# Designing a minibinder for a bacterial cupin domain

How can a small helical protein cover a surface that mixes hydrophobic side chains, charged groups and exposed backbone? Burying nonpolar atoms generally pays, but polar groups stripped of water need new partners. The target here is a bacterial cupin type-2 domain-containing protein.

Target sequence: MDVTNYFPGDEMNLIDLGDGIKRKVTAYSDNLMCVEVHFEEGAVGALHSHPHEQITYILSGRFEFNIGGTKKILSAGDSTYKQPNIEHGAVCLEPGVLLDIFTPSRADFL

Starting binder: RLSEARRYLDLLQEALERLREGEISADEFRALYRRYREEAKARGVKMAEAEDTEDLVKVAEEAVARR

Modelled complex:
Amino acid sequence: MDVTNYFPGDEMNLIDLGDGIKRKVTAYSDNLMCVEVHFEEGAVGALHSHPHEQITYILSGRFEFNIGGTKKILSAGDSTYKQPNIEHGAVCLEPGVLLDIFTPSRADFL
Amino acid sequence: RLSEARRYLDLLQEALERLREGEISADEFRALYRRYREEAKARGVKMAEAEDTEDLVKVAEEAVARR
Repeated sequence: MDVTNYFPGDEMNLIDLGDGIKRKVTAYSDNLMCVEVHFEEGAVGALHSHPHEQITYILSGRFEFNIGGTKKILSAGDSTYKQPNIEHGAVCLEPGVLLDIFTPSRADFL
Repeated sequence: RLSEARRYLDLLQEALERLREGEISADEFRALYRRYREEAKARGVKMAEAEDTEDLVKVAEEAVARR
């Protein structure tokens, strides 16, 4: 059985999603995925939903999140939880990095 | 500008709520989503090119069907 335990950051690709947003899958298994998402000021994660549960931890910057129609401004050290299929989006108020954690893994990012 | 970016996200949420309430159809929602995205782009709002409206529509249509 081949299980990957170590994901050196310089071996993982930072992918440009366009218009001020880049993404890097940092580690994963079938059931768990960690992703860095890098935002420029003013960049928008447009409103969307998915069946995966998601935690976001803010590494740096400042963001206005909309989760289920409720808005909150959060910064480094803060977290969000998104239940399955809840609509969510964000505006980057100050440039920064989010860590998104999904279960199950987002196979579409691979 | 930040104000335009925040307004864009507000407009998307409002459109989704109208779909959930049965005030607009799924096709009308898809058209509004595309329109708001294009208007925001024209005003210089930065956004990822991902298109995820079908999951939003699916969940909203299920809620309407339960009524």

All structures and outcomes here come from computation, and none from laboratory measurement. Each mutant is made from and compared with the baseline, the best design so far.

## Q13I

What happens when a glutamine in the binder's first helix becomes isoleucine?

Prediction: Q13I ranks far worse. Gln13 hydrogen-bonds to target Asn66 and Glu87, which an isoleucine side chain cannot do. That may explain the loss, though the mutant cannot be placed reliably.

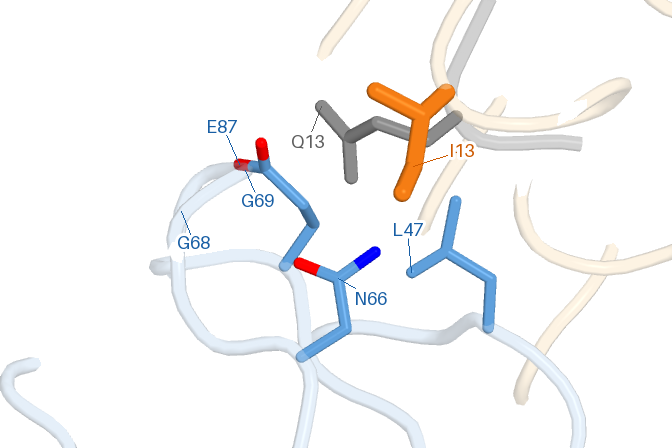
Q13I overlaid on the baseline pose, with the old side chain gray, the new one orange, and target residues, including Asn66 and Glu87, blue. Here and below, any dashes link polar atoms that lie close in one sampled model; only those that persist from model to model count as bonds in the text.

## L2I and A48L

How do swaps in helix 1 and the loop after helix 2 fare together?

Prediction: The pair scores far below the baseline. Beforehand, Leu2 rests against target Leu93, and Ala48 grazes target Ile21 and Val44. The mutant's position is uncertain, and neither swap can be blamed alone.

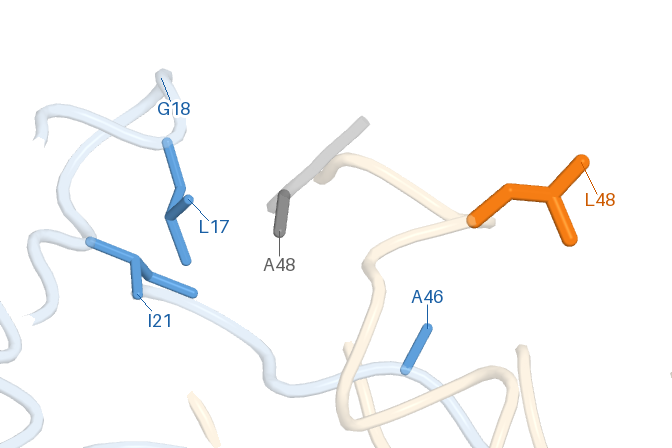
A48L overlaid on the baseline pose near target Leu17, Ile21 and Ala46.

## D10S

What if an aspartate in helix 1 becomes serine?

Prediction: D10S is a large predicted loss. Asp10 forms a salt bridge with target Lys71, an attraction that short, neutral serine presumably cannot replace. No dependable binding geometry emerges.

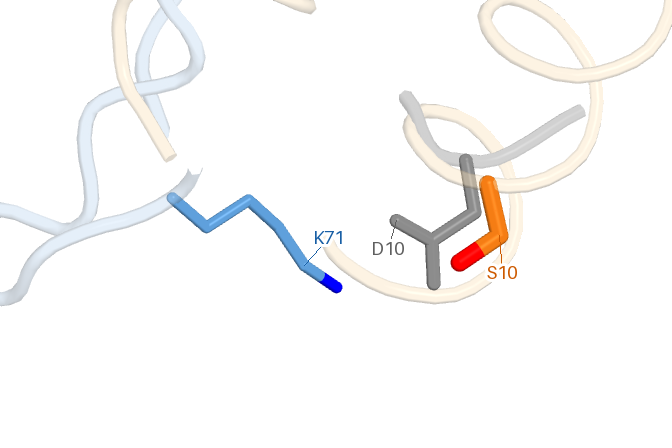
D10S overlaid on the baseline pose beside target Lys71.

## R6K and A48L

What comes of pairing lysine in helix 1 with leucine in the loop?

Prediction: This mutant ranks far worse. Arg6 makes a salt bridge with target Glu64 and lies against target Val91. Lysine keeps the charge but lacks the broad guanidinium group, which may matter, although two swaps and an unsettled pose leave the cause open.

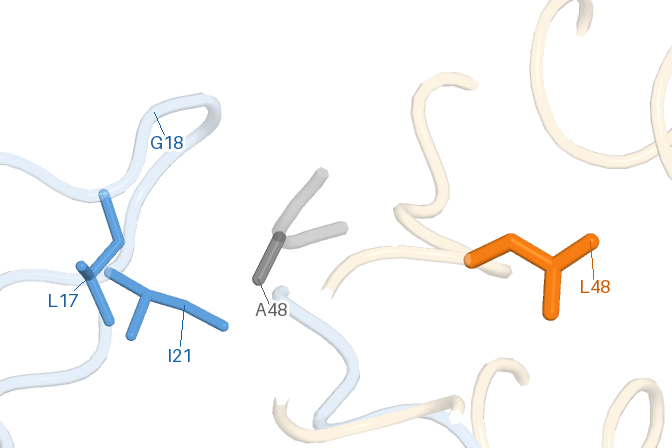
A48L overlaid on the baseline pose near target Leu17, Gly18 and Ile21.

## R6Y

How does an aromatic ring fare at binder position 6?

Prediction: R6Y is computed to be strongly unfavorable. Tyrosine touches target Glu64, Val91 and Leu93, but the salt bridge disappears, and binder Leu9 loses target Val91. Packing here seems a poor substitute for charge pairing.

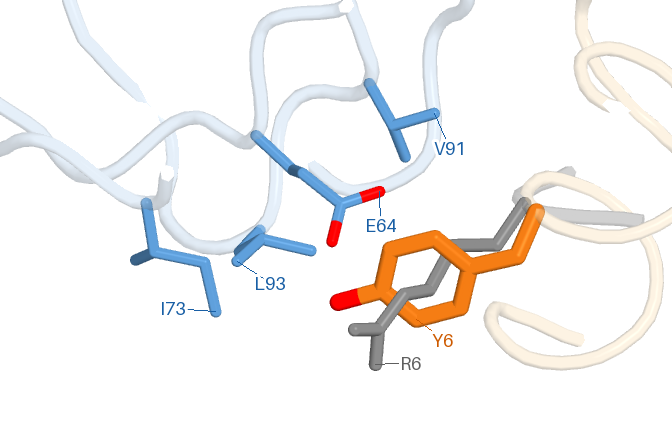
R6Y with target Glu64, Val91 and Leu93.

## A48L and E49A

What if two neighboring loop residues change together?

Prediction: The mutant ranks better and becomes the baseline. Where alanine hardly reached, Leu48 nestles against target Leu17 and Ile21, and its backbone hydrogen-bonds to that of target Val44 and Ala46. Binder position 49 trades a faint contact with target Asp19 for one with Ala46.

Hydrophobic burial and backbone pairing plausibly help, but so might removing a negative charge near Asp19. Leucine's fit here casts suspicion on its earlier companions, L2I and R6K.

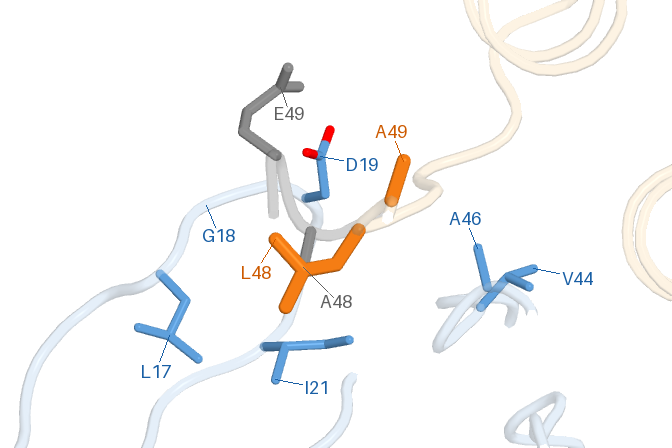
A48L and E49A with target Leu17, Asp19, Ile21, Val44 and Ala46.

## A50G

What does removing a methyl group from the loop do?

Prediction: A50G scores far below the baseline. Neither residue holds a consistent target contact, so contacts do not explain this. Glycine's flexibility may make the loop harder to hold in shape.

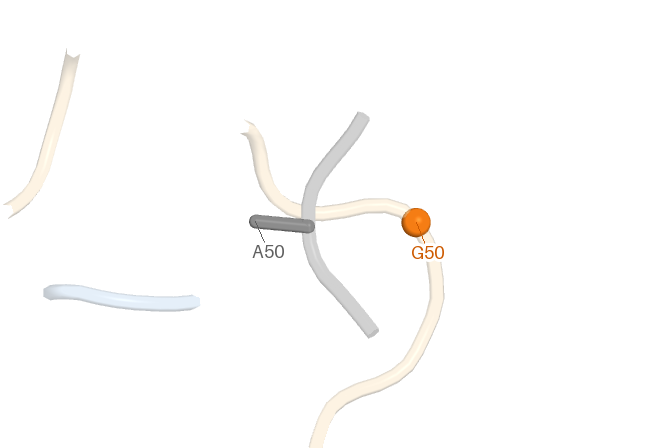
A50G, with the old binder overlaid on the new pose and no target residue near enough to draw.

## K58R

What follows from exchanging positive side chains in helix 3?

Prediction: K58R ranks about the same and is not kept. Lys58 has no regular partner, and arginine only brushes target Asn85, apparently too lightly to matter.

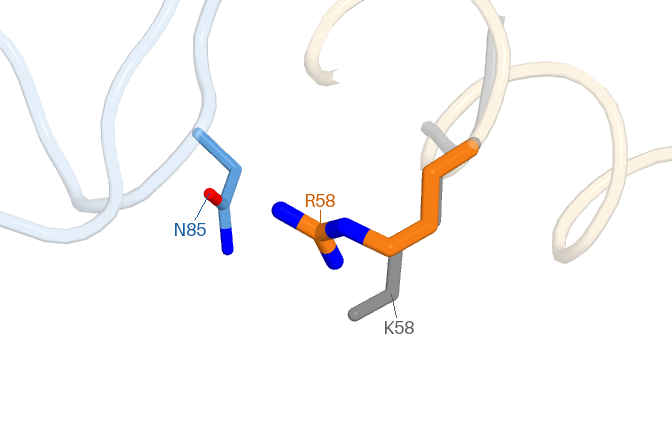
K58R beside target Asn85.

## D55E

What if an acidic side chain in helix 3 grows by one carbon?

Prediction: D55E brings a large predicted loss. Asp55 sits just within reach of target Ser49 and His50. Glutamate might push its charge into an unsuitable spot, but there is no trustworthy pose to confirm this.

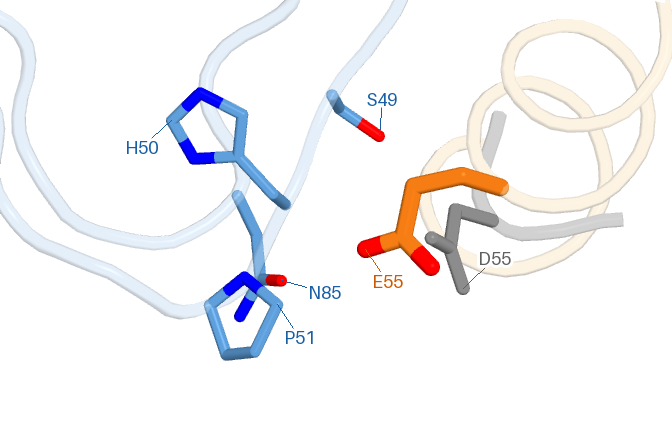
D55E overlaid on the baseline pose near target Ser49, His50 and Asn85.

## A50P and D55N

How does a loop proline combine with an amide in helix 3?

Prediction: The pair is computed to be favorable, and both swaps carry forward. Pro50 meets target His48, whereas alanine had no lasting contact. Asn55 replaces aspartate's marginal contacts with hydrogen bonds to target Ser49 and Asn85. Proline may stiffen the loop, and asparagine adds a hydrogen-bond donor, but their contributions cannot be separated.

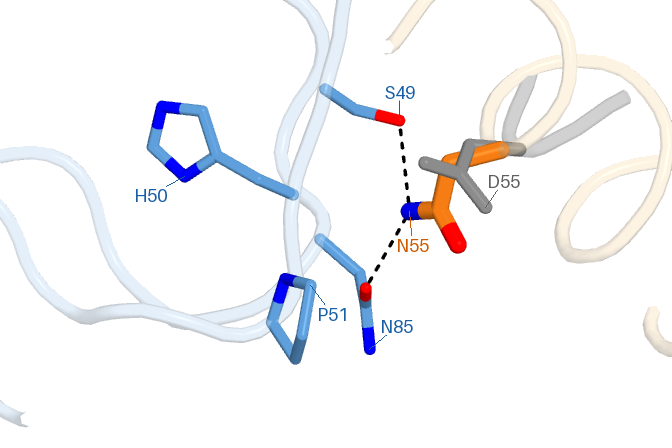
D55N with target Ser49, His50 and Asn85.

## R6K and D10S

What happens when these helix 1 swaps are combined?

Prediction: Together they rank far worse. Arg6 and Asp10 pair with target Glu64 and Lys71, respectively, and the mutant has no reliable placement. D10S was damaging alone, so this says little about lysine.

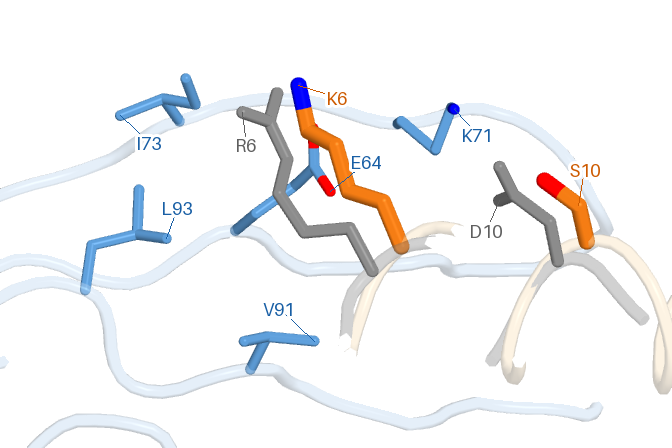
R6K and D10S overlaid on the baseline pose near target Glu64, Lys71 and Val91.

## R1S

What if the binder begins with serine?

Prediction: R1S scores above the baseline and is kept. Neither residue engages the target steadily. Elsewhere, binder Arg6 gains contact with target Leu93, while binder Tyr33 loses packing against target Leu47. Any benefit appears indirect, and the contacts offer no clear cause.

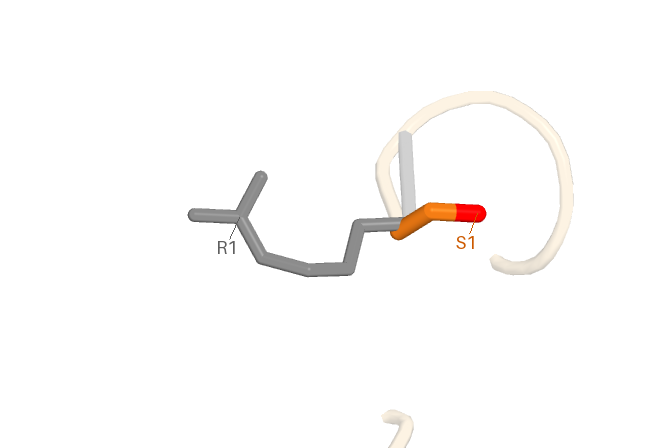
R1S, with no target residue near enough to draw.

## E17T

How does threonine compare with glutamate late in helix 1?

Prediction: E17T leaves the ranking essentially level, so Glu17 stays. Its slight contact with target Gly69 vanishes, while binder Gln13 gains a hydrogen bond to that glycine's backbone. These changes may be minor or may cancel.

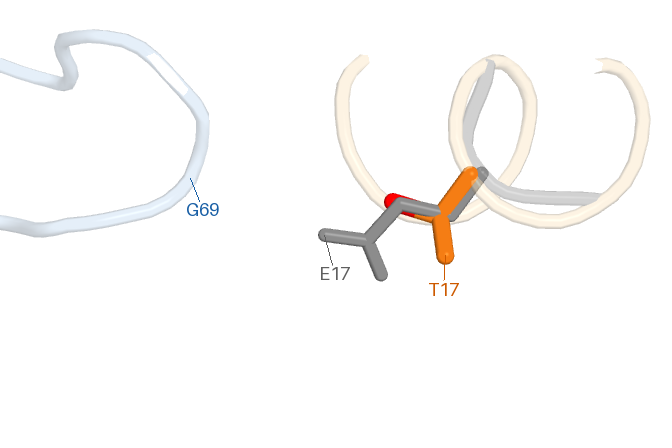
E17T beside target Gly69.

## D10W and Y33F

What do tryptophan in helix 1 and phenylalanine in helix 2 bring?

Prediction: The combination is computed to be highly unfavorable. Trp10 lies against target Lys71 without the salt bridge. Phe33 lacks the hydroxyl with which tyrosine bonds to the backbone of target Leu47. Either missing polar interaction could contribute.

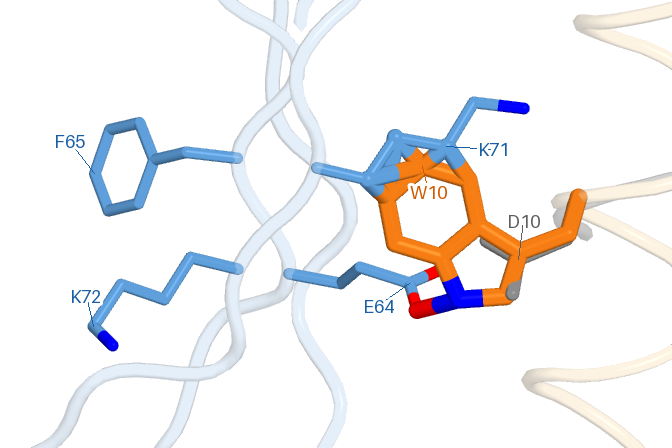
D10W near target Glu64 and Lys71, with the old binder overlaid on the new pose.

## Y33M

What if that tyrosine alone becomes methionine?

Prediction: Y33M ranks worse. Methionine only skims target Leu47, and the hydrogen bond is gone, a likely reason for the drop. Target Ala46 also loses contact with binder Leu9 and gains it with binder Pro50.

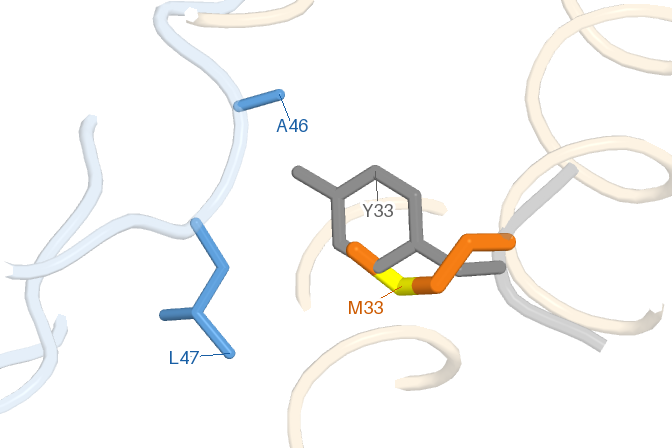
Y33M with target Ala46 and Leu47.

## L9Q and L12M

What comes of replacing two interface leucines in helix 1?

Prediction: The mutant scores about even with the baseline, which stands. Leu9 covers target Ala46, Leu47, Gly89, Ala90 and Val91. Glutamine gives up Gly89 and Ala90 but hydrogen-bonds to the backbone of target Gly45 and Leu47. Met12 keeps target Leu47 and loses Ala46. The new bonds, with added contacts from binder Arg6 and Lys46, may offset the reduced packing.

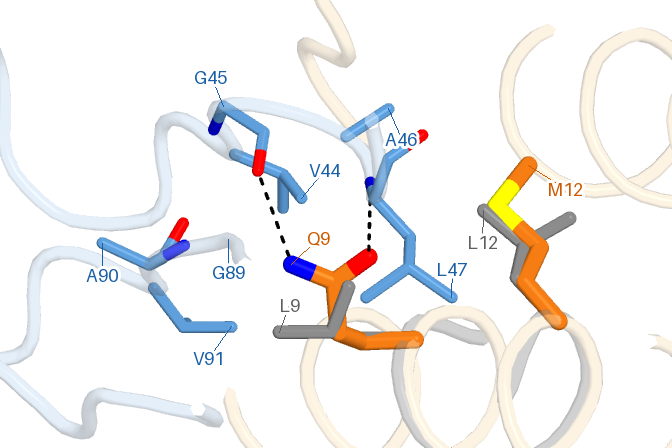
L9Q and L12M with target Gly45, Ala46, Leu47 and Val91.

## E17F and N55R

How do larger side chains fare in helices 1 and 3?

Prediction: This pair is a large predicted loss. Glu17 scarcely reaches target Gly69, whereas Asn55 bonds to target Ser49 and Asn85. Arginine may be too long to preserve those bonds, but the pose is uncertain and phenylalanine could share the blame.

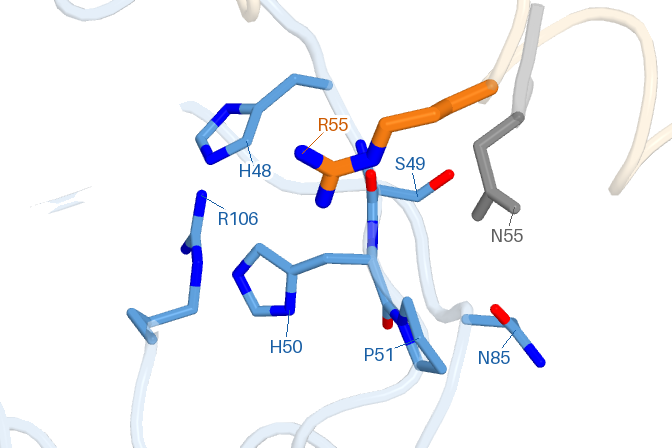
N55R overlaid on the baseline pose near target Ser49, Asn85 and Arg106.

## The final design

The best design carries R1S, A48L, E49A, A50P and D55N. It ranks far better than the start, and its interface is predicted with confidence.

Final binder: SLSEARRYLDLLQEALERLREGEISADEFRALYRRYREEAKARGVKMLAPEDTENLVKVAEEAVARR

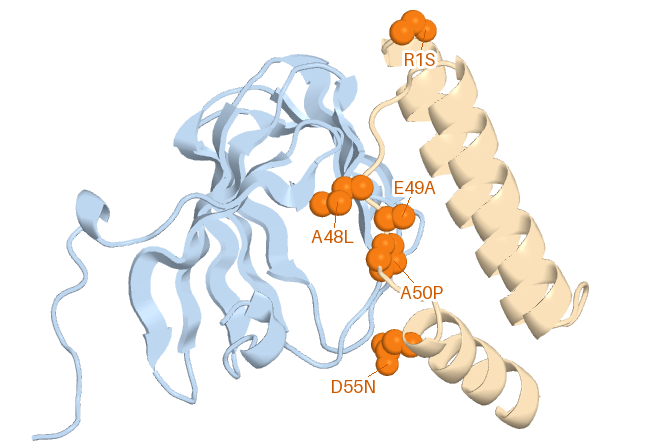
The final complex, with the target pale blue, the binder pale orange and side chains that differ from the start as orange spheres.

## What this target wants from a binder

Along helix 1, the predictions favor matched polar partners: Arg6 for target Glu64, Asp10 for target Lys71, and Gln13 for target Glu87, which also pairs with binder Arg20. Binder Leu9, Leu12 and Leu16 gather around target Leu47, though glutamine at 9 with methionine at 12 is tolerated. In helix 2, Tyr33 supplies a hydroxyl for that target leucine's backbone.

The favored loop pairs its backbone with target Val44 and Ala46, sets hydrophobic Leu48 against target Leu17 and Ile21, and places Pro50 on target His48. Helix 3 offers a compact amide, Asn55, to target Ser49 and Asn85. These swaps arrived in pairs, so individual credit remains uncertain.

The predictions argue against removing the salt bridges at binder positions 6 and 10, placing nonpolar side chains at 13 or 33, introducing glycine at 50 and, more tentatively, lengthening the side chain at 55.